Biochemist: How does a small helical binder grip a site rich in greasy side chains yet dotted with charges? The target is a bacterial coenzyme F420:L-glutamate ligase-like domain-containing protein.

Target sequence: MKNKKSIIEIENKKYLRIPIKTKLIKKGDNLITIIKEATHEVLKENDIITISESAVASAQGRAIPIKDIKVSFLAKILWRFVRKVPYGTGLRNPYSMECAIKECGKIRIFIAAIFSGITKLLGRRGDFYRIAGKQAAMIDAPYTSGIKEYYECVIMGPKEPDKVAKKISKHFSLPVAIVDVNDIGGSWVVGASNNVNKKLIEQILKDNPGGQGDEMTPIVIIREIP

Starting 91-residue minibinder: SEELREKLAAIVRKQFTEWGELFVEEGLFSEDDLDEYRDLLEDFAETLDKESFKKLLRYLRRHEGVSDEDFDRGFDKYFDEAFDDVFGDVQ

Structural biologist: It has to cover nonpolar surface without stranding charges away from water. All structures and outcomes here are computed predictions, untested by experiment. Residues are the binder's unless I assign them to the target.

Biochemist: How does Y78Q with F79W rank against the start?

Structural biologist: Below it, in predicted binding. Both mutations alter aromatics in helix 4, but neither design docks convincingly, so contacts offer no explanation. The start remains the incumbent, on which mutations are made until something beats it.

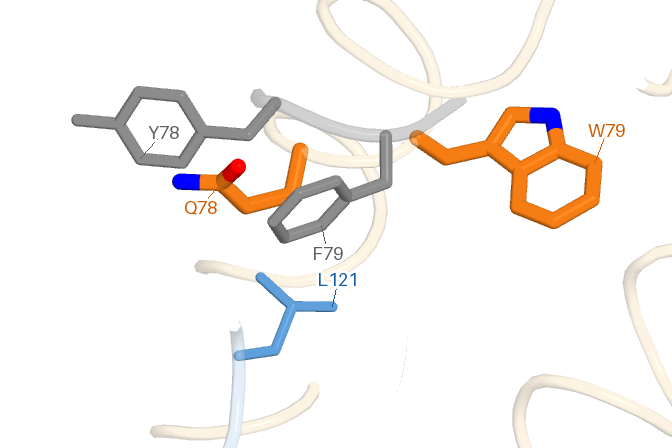
Y78Q and F79W near target L121, with the old binder overlaid on the new pose, old side chains gray, new ones orange and target residues blue. The close-ups each come from a single predicted structure, whose polar contacts are dashed; only those that persist from model to model count as bonds in the text.

Biochemist: Is L57W with Y78Q expected to increase affinity?

Structural biologist: No, a decrease is expected. Helix 3 gains bulk and helix 4 loses a ring, but the binder's placement stays uncertain, and neither mutation can be singled out.

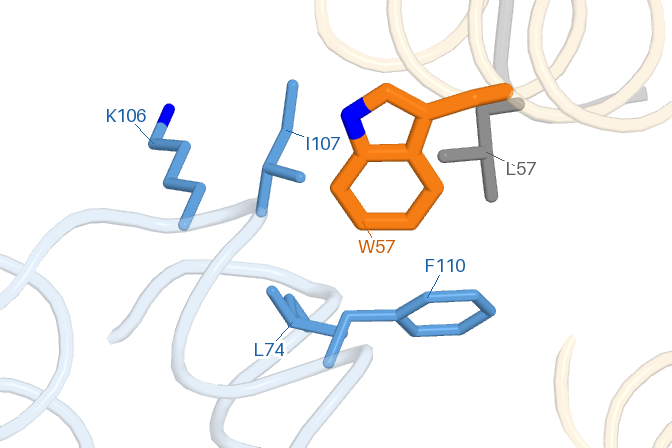
L57W near target L74, K106, I107 and F110, with the old binder overlaid on the new pose.

Biochemist: What happens to binding with F53N and F87L?

Structural biologist: It likely goes down. Helices 3 and 4 each lose a phenyl ring. Less nonpolar surface may be the cost, though there is no reliable pose to confirm it.

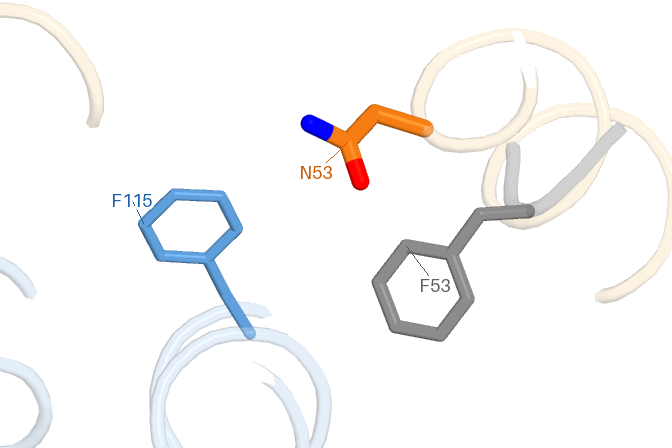
F53N near target F115, with the old binder overlaid on the new pose.

Biochemist: Do R61G and D70L improve complementarity?

Structural biologist: Yes, predicted binding improves greatly, and this design becomes the incumbent. A well-defined pose appears, although G61 in helix 3 makes no lasting contact and L70 in helix 4 only grazes target I107. Removing charges near nonpolar surface may matter more than adding contacts, but the credit belongs to the pair.

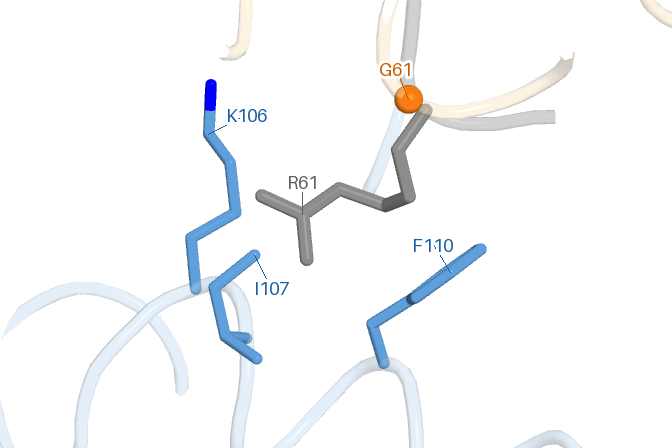
R61G near target K106, I107 and F110.

Biochemist: Does W19L with E64L help, or is it a liability?

Structural biologist: It's a severe predicted liability. W19 in helix 1 lies against target I77, L78, F81, F110 and I114, and E64 in helix 3 against target L74. With both replaced, the binder no longer has a dependable placement.

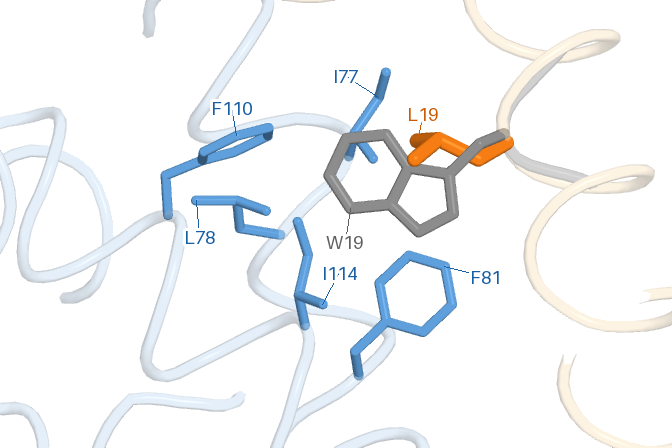
W19L overlaid on the earlier pose, among target I77, L78, F81, F110 and I114.

Biochemist: Where does Q15S rank against the incumbent?

Structural biologist: About level in the predictions, so it isn't kept. Q15 in helix 1 meets target F81 and G117, whereas serine only brushes target G117, I118 and L121. W19 picks up target A113, perhaps compensating.

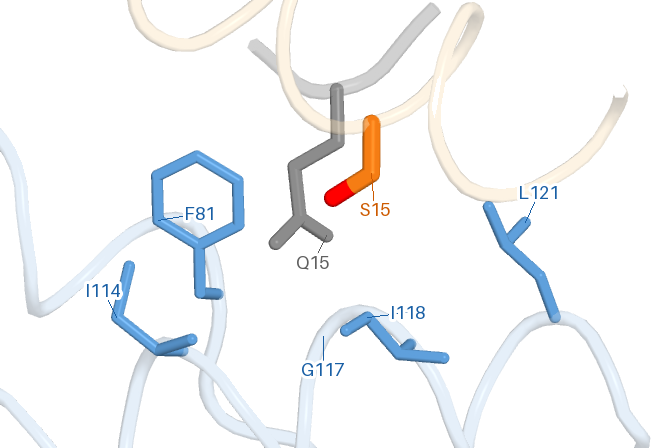
Q15S near target F81, I114, G117, I118 and L121.

Biochemist: Should F16I increase affinity?

Structural biologist: No, a large decrease is expected. F16 in helix 1 rests on target I114, while isoleucine finds no steady partner. Q15 also loses target F81, and W19 loses target I77 and L78, suggesting that the branched side chain unsettles this helix.

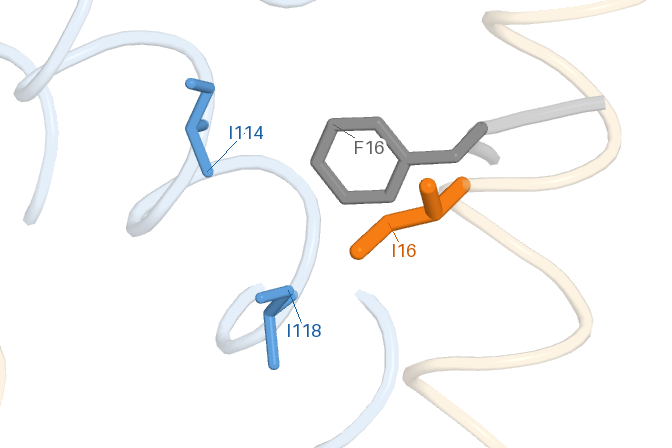
F16I near target I114 and I118.

Biochemist: What does A82Y do to binding?

Structural biologist: It likely goes down. A82 in helix 4 touches target F115, and tyrosine adds target R130 and I131. However, F71 loses target F110 and Y78 loses target I111, so the extra bulk may displace neighbouring packing.

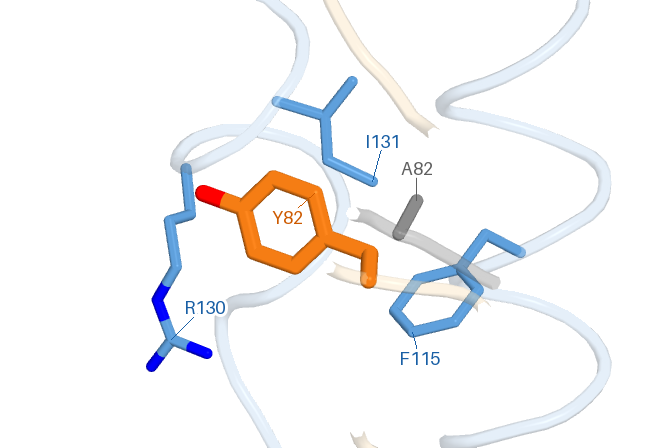
A82Y near target F115, R130 and I131.

Biochemist: Do Q15D and F53K make a better fit?

Structural biologist: No, predicted binding worsens sharply. In the incumbent, Q15 meets target F81 and G117, and F53 covers target I114 and F115. With both mutated, the pose becomes uncertain, plausibly because burying charges on this greasy surface is costly.

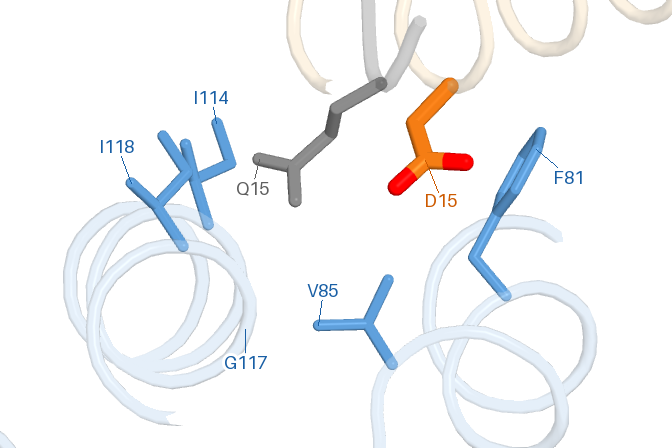
Q15D near target F81, V85, I114, G117 and I118.

Biochemist: Is W19Y with F83W a help or a liability?

Structural biologist: A large liability, as modelled. Y19 keeps target F81 and I114, hydrogen bonding to the latter's backbone, but gives up target I77, L78 and F110. In helix 4, F83 sits against target F115, which tryptophan merely skims. The hydrogen bond apparently cannot repay the combined loss of packing.

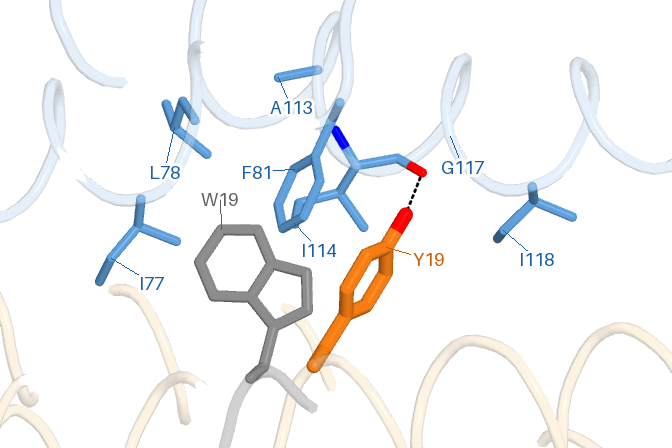
W19Y among target I77, L78, F81 and I114.

Biochemist: How does G74E rank?

Structural biologist: Level with the incumbent in predicted binding, so glycine stays. G74 in helix 4 lightly touches target I107 and I111. Glutamate leans on that I107 alone, which offers its charge no partner.

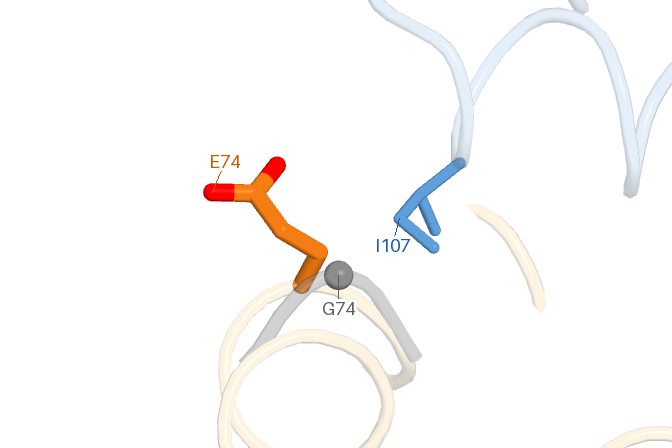
G74E beside target I107.

Biochemist: Is W19L with G61M expected to raise affinity?

Structural biologist: Yes, an increase is expected, and both mutations carry forward. L19 retains only target F81 from tryptophan's broad patch, but M61 reaches target L74, K106 and F110, where glycine offers nothing. E64 gains a salt bridge and a backbone hydrogen bond with target K106. Gains along helix 3 may offset the smaller residue 19, which would fit W19L faring badly alongside E64L.

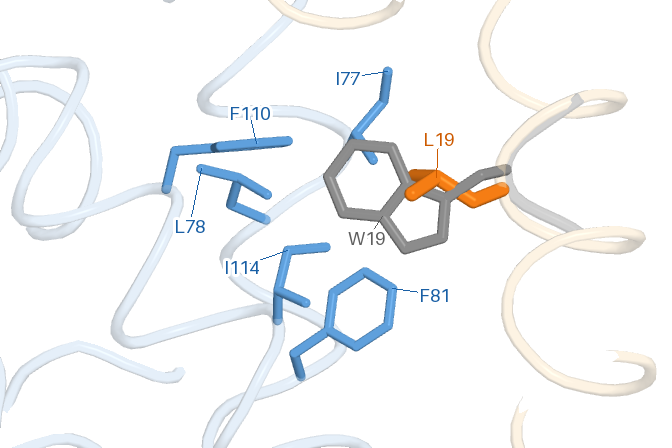
W19L among target I77, L78, F81, F110 and I114.

Biochemist: What happens to binding with V66I?

Structural biologist: It likely stays put, and the incumbent stands. This loop valine contacts target K106 and I107. Isoleucine keeps only the lysine, while V86 gains target T119, seemingly an even trade.

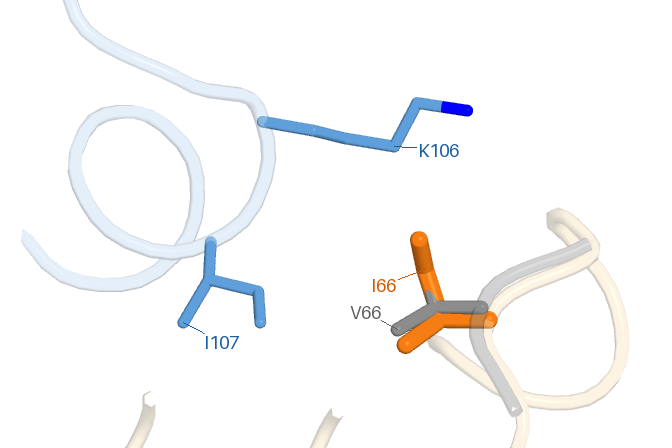
V66I near target K106 and I107.

Biochemist: Do M61G and Y78H improve complementarity?

Structural biologist: No, predicted binding is about unchanged, and neither is kept. Glycine gives up methionine's contacts, and histidine trades tyrosine's hold on target R108 and I111 for glancing contact with target R130 and I131. New packing by F16, L57 and L70 may compensate, so M61 doesn't appear indispensable.

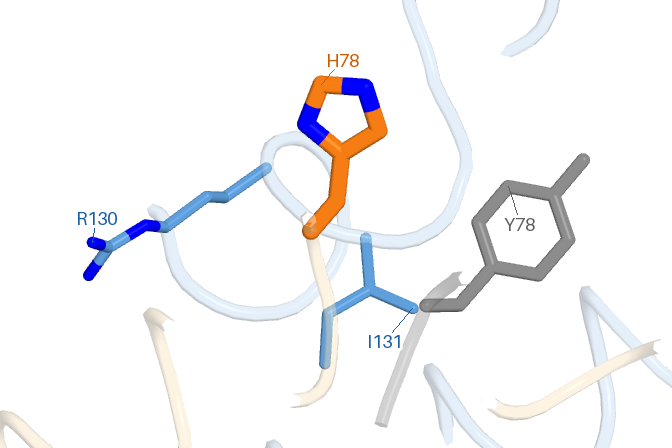
Y78H near target R130 and I131, with the old binder overlaid on the new pose.

Biochemist: Does F16D improve binding or harm it?

Structural biologist: Neither; it's predicted to be neutral, and F16 stays. Aspartate hardly reaches the ring's partner, target I114, but L19 now covers that residue. This may explain the contrast with F16I, although the two arise in different backgrounds.

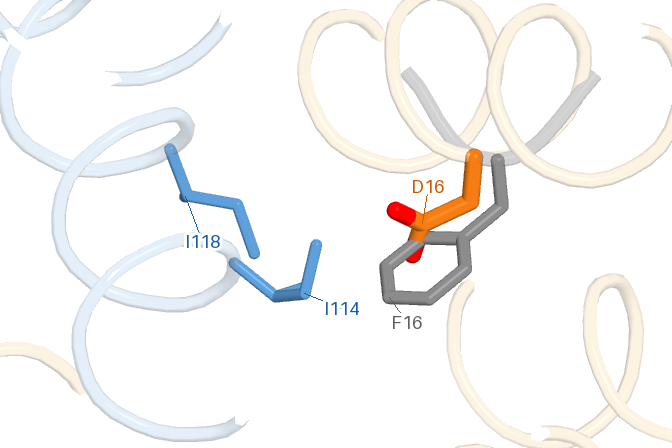
F16D near target I114 and I118.

Biochemist: How does F16K with A82M rank?

Structural biologist: Far below the incumbent, by prediction. Lysine loses target I114, while I11 and Q15 lose target I118 and G117, respectively. Methionine extends beyond target F115 to target D127, R130 and I131. That echoes A82Y, but either mutation could be responsible.

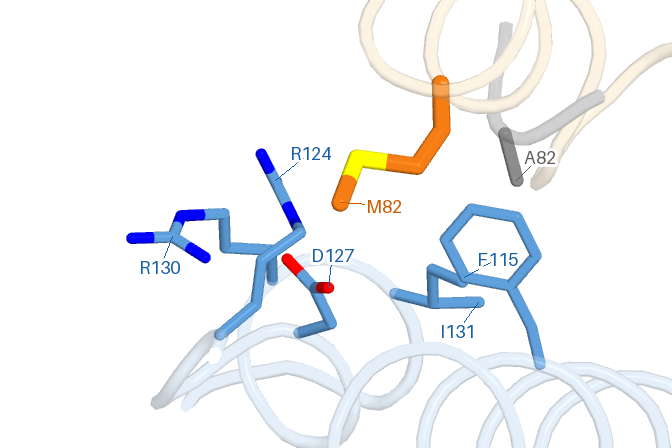
A82M near target F115, R124, D127, R130 and I131.

Biochemist: Is F79A expected to increase affinity?

Structural biologist: Yes, an increase is expected, making this the incumbent. F79 contacts target F115, whereas alanine meets both target I111 and F115. L70 and F71 gain target I107, and L22 gains target F81, though F75 loses target I111. The smaller side chain may let helix 4 settle closer.

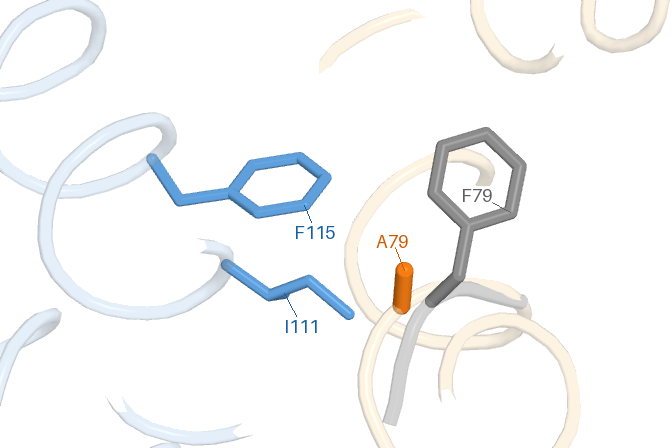
F79A beside target I111 and F115.

Biochemist: Which design is best overall?

Structural biologist: That one, carrying W19L, R61M, D70L and F79A relative to the start. Its predicted binding is far better, and its interface is confidently modelled.

Its sequence: SEELREKLAAIVRKQFTELGELFVEEGLFSEDDLDEYRDLLEDFAETLDKESFKKLLRYLMRHEGVSDELFDRGFDKYADEAFDDVFGDVQ

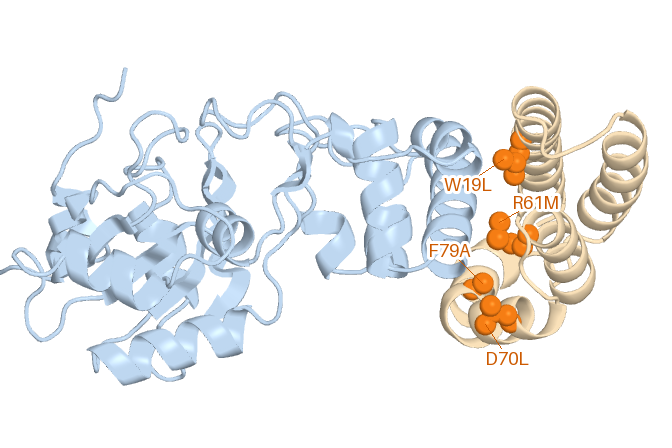
The final complex, with the target pale blue, the binder pale orange and side chains that differ from the start as orange spheres.

Biochemist: So what does this target want from a binder?

Structural biologist: The predictions favor a broad nonpolar face built from three helices. In helix 1, L8 and I11 cover the area around target L122, while L19, L22 and F23 cover target I77 and F81. In helix 3, F53, L57, L60 and M61 spread over target L74, F110, I114 and F115. Helix 4 puts hydrophobic L70 and F71 on target I107, and small alanines at 79 and 82 against target F115. Polar groups need partners: Q15 hydrogen bonds to the backbone of target G117, and E64 and D85 pair with target K106 and R124.

The predictions argue against bulk at 79 or 82 and isoleucine at 16, although aspartate is tolerated there in one background. On the weaker evidence of paired mutations, they also disfavor charges at 15 and 53 or at 61 and 70, and shrinking W19 while removing the acid at 64.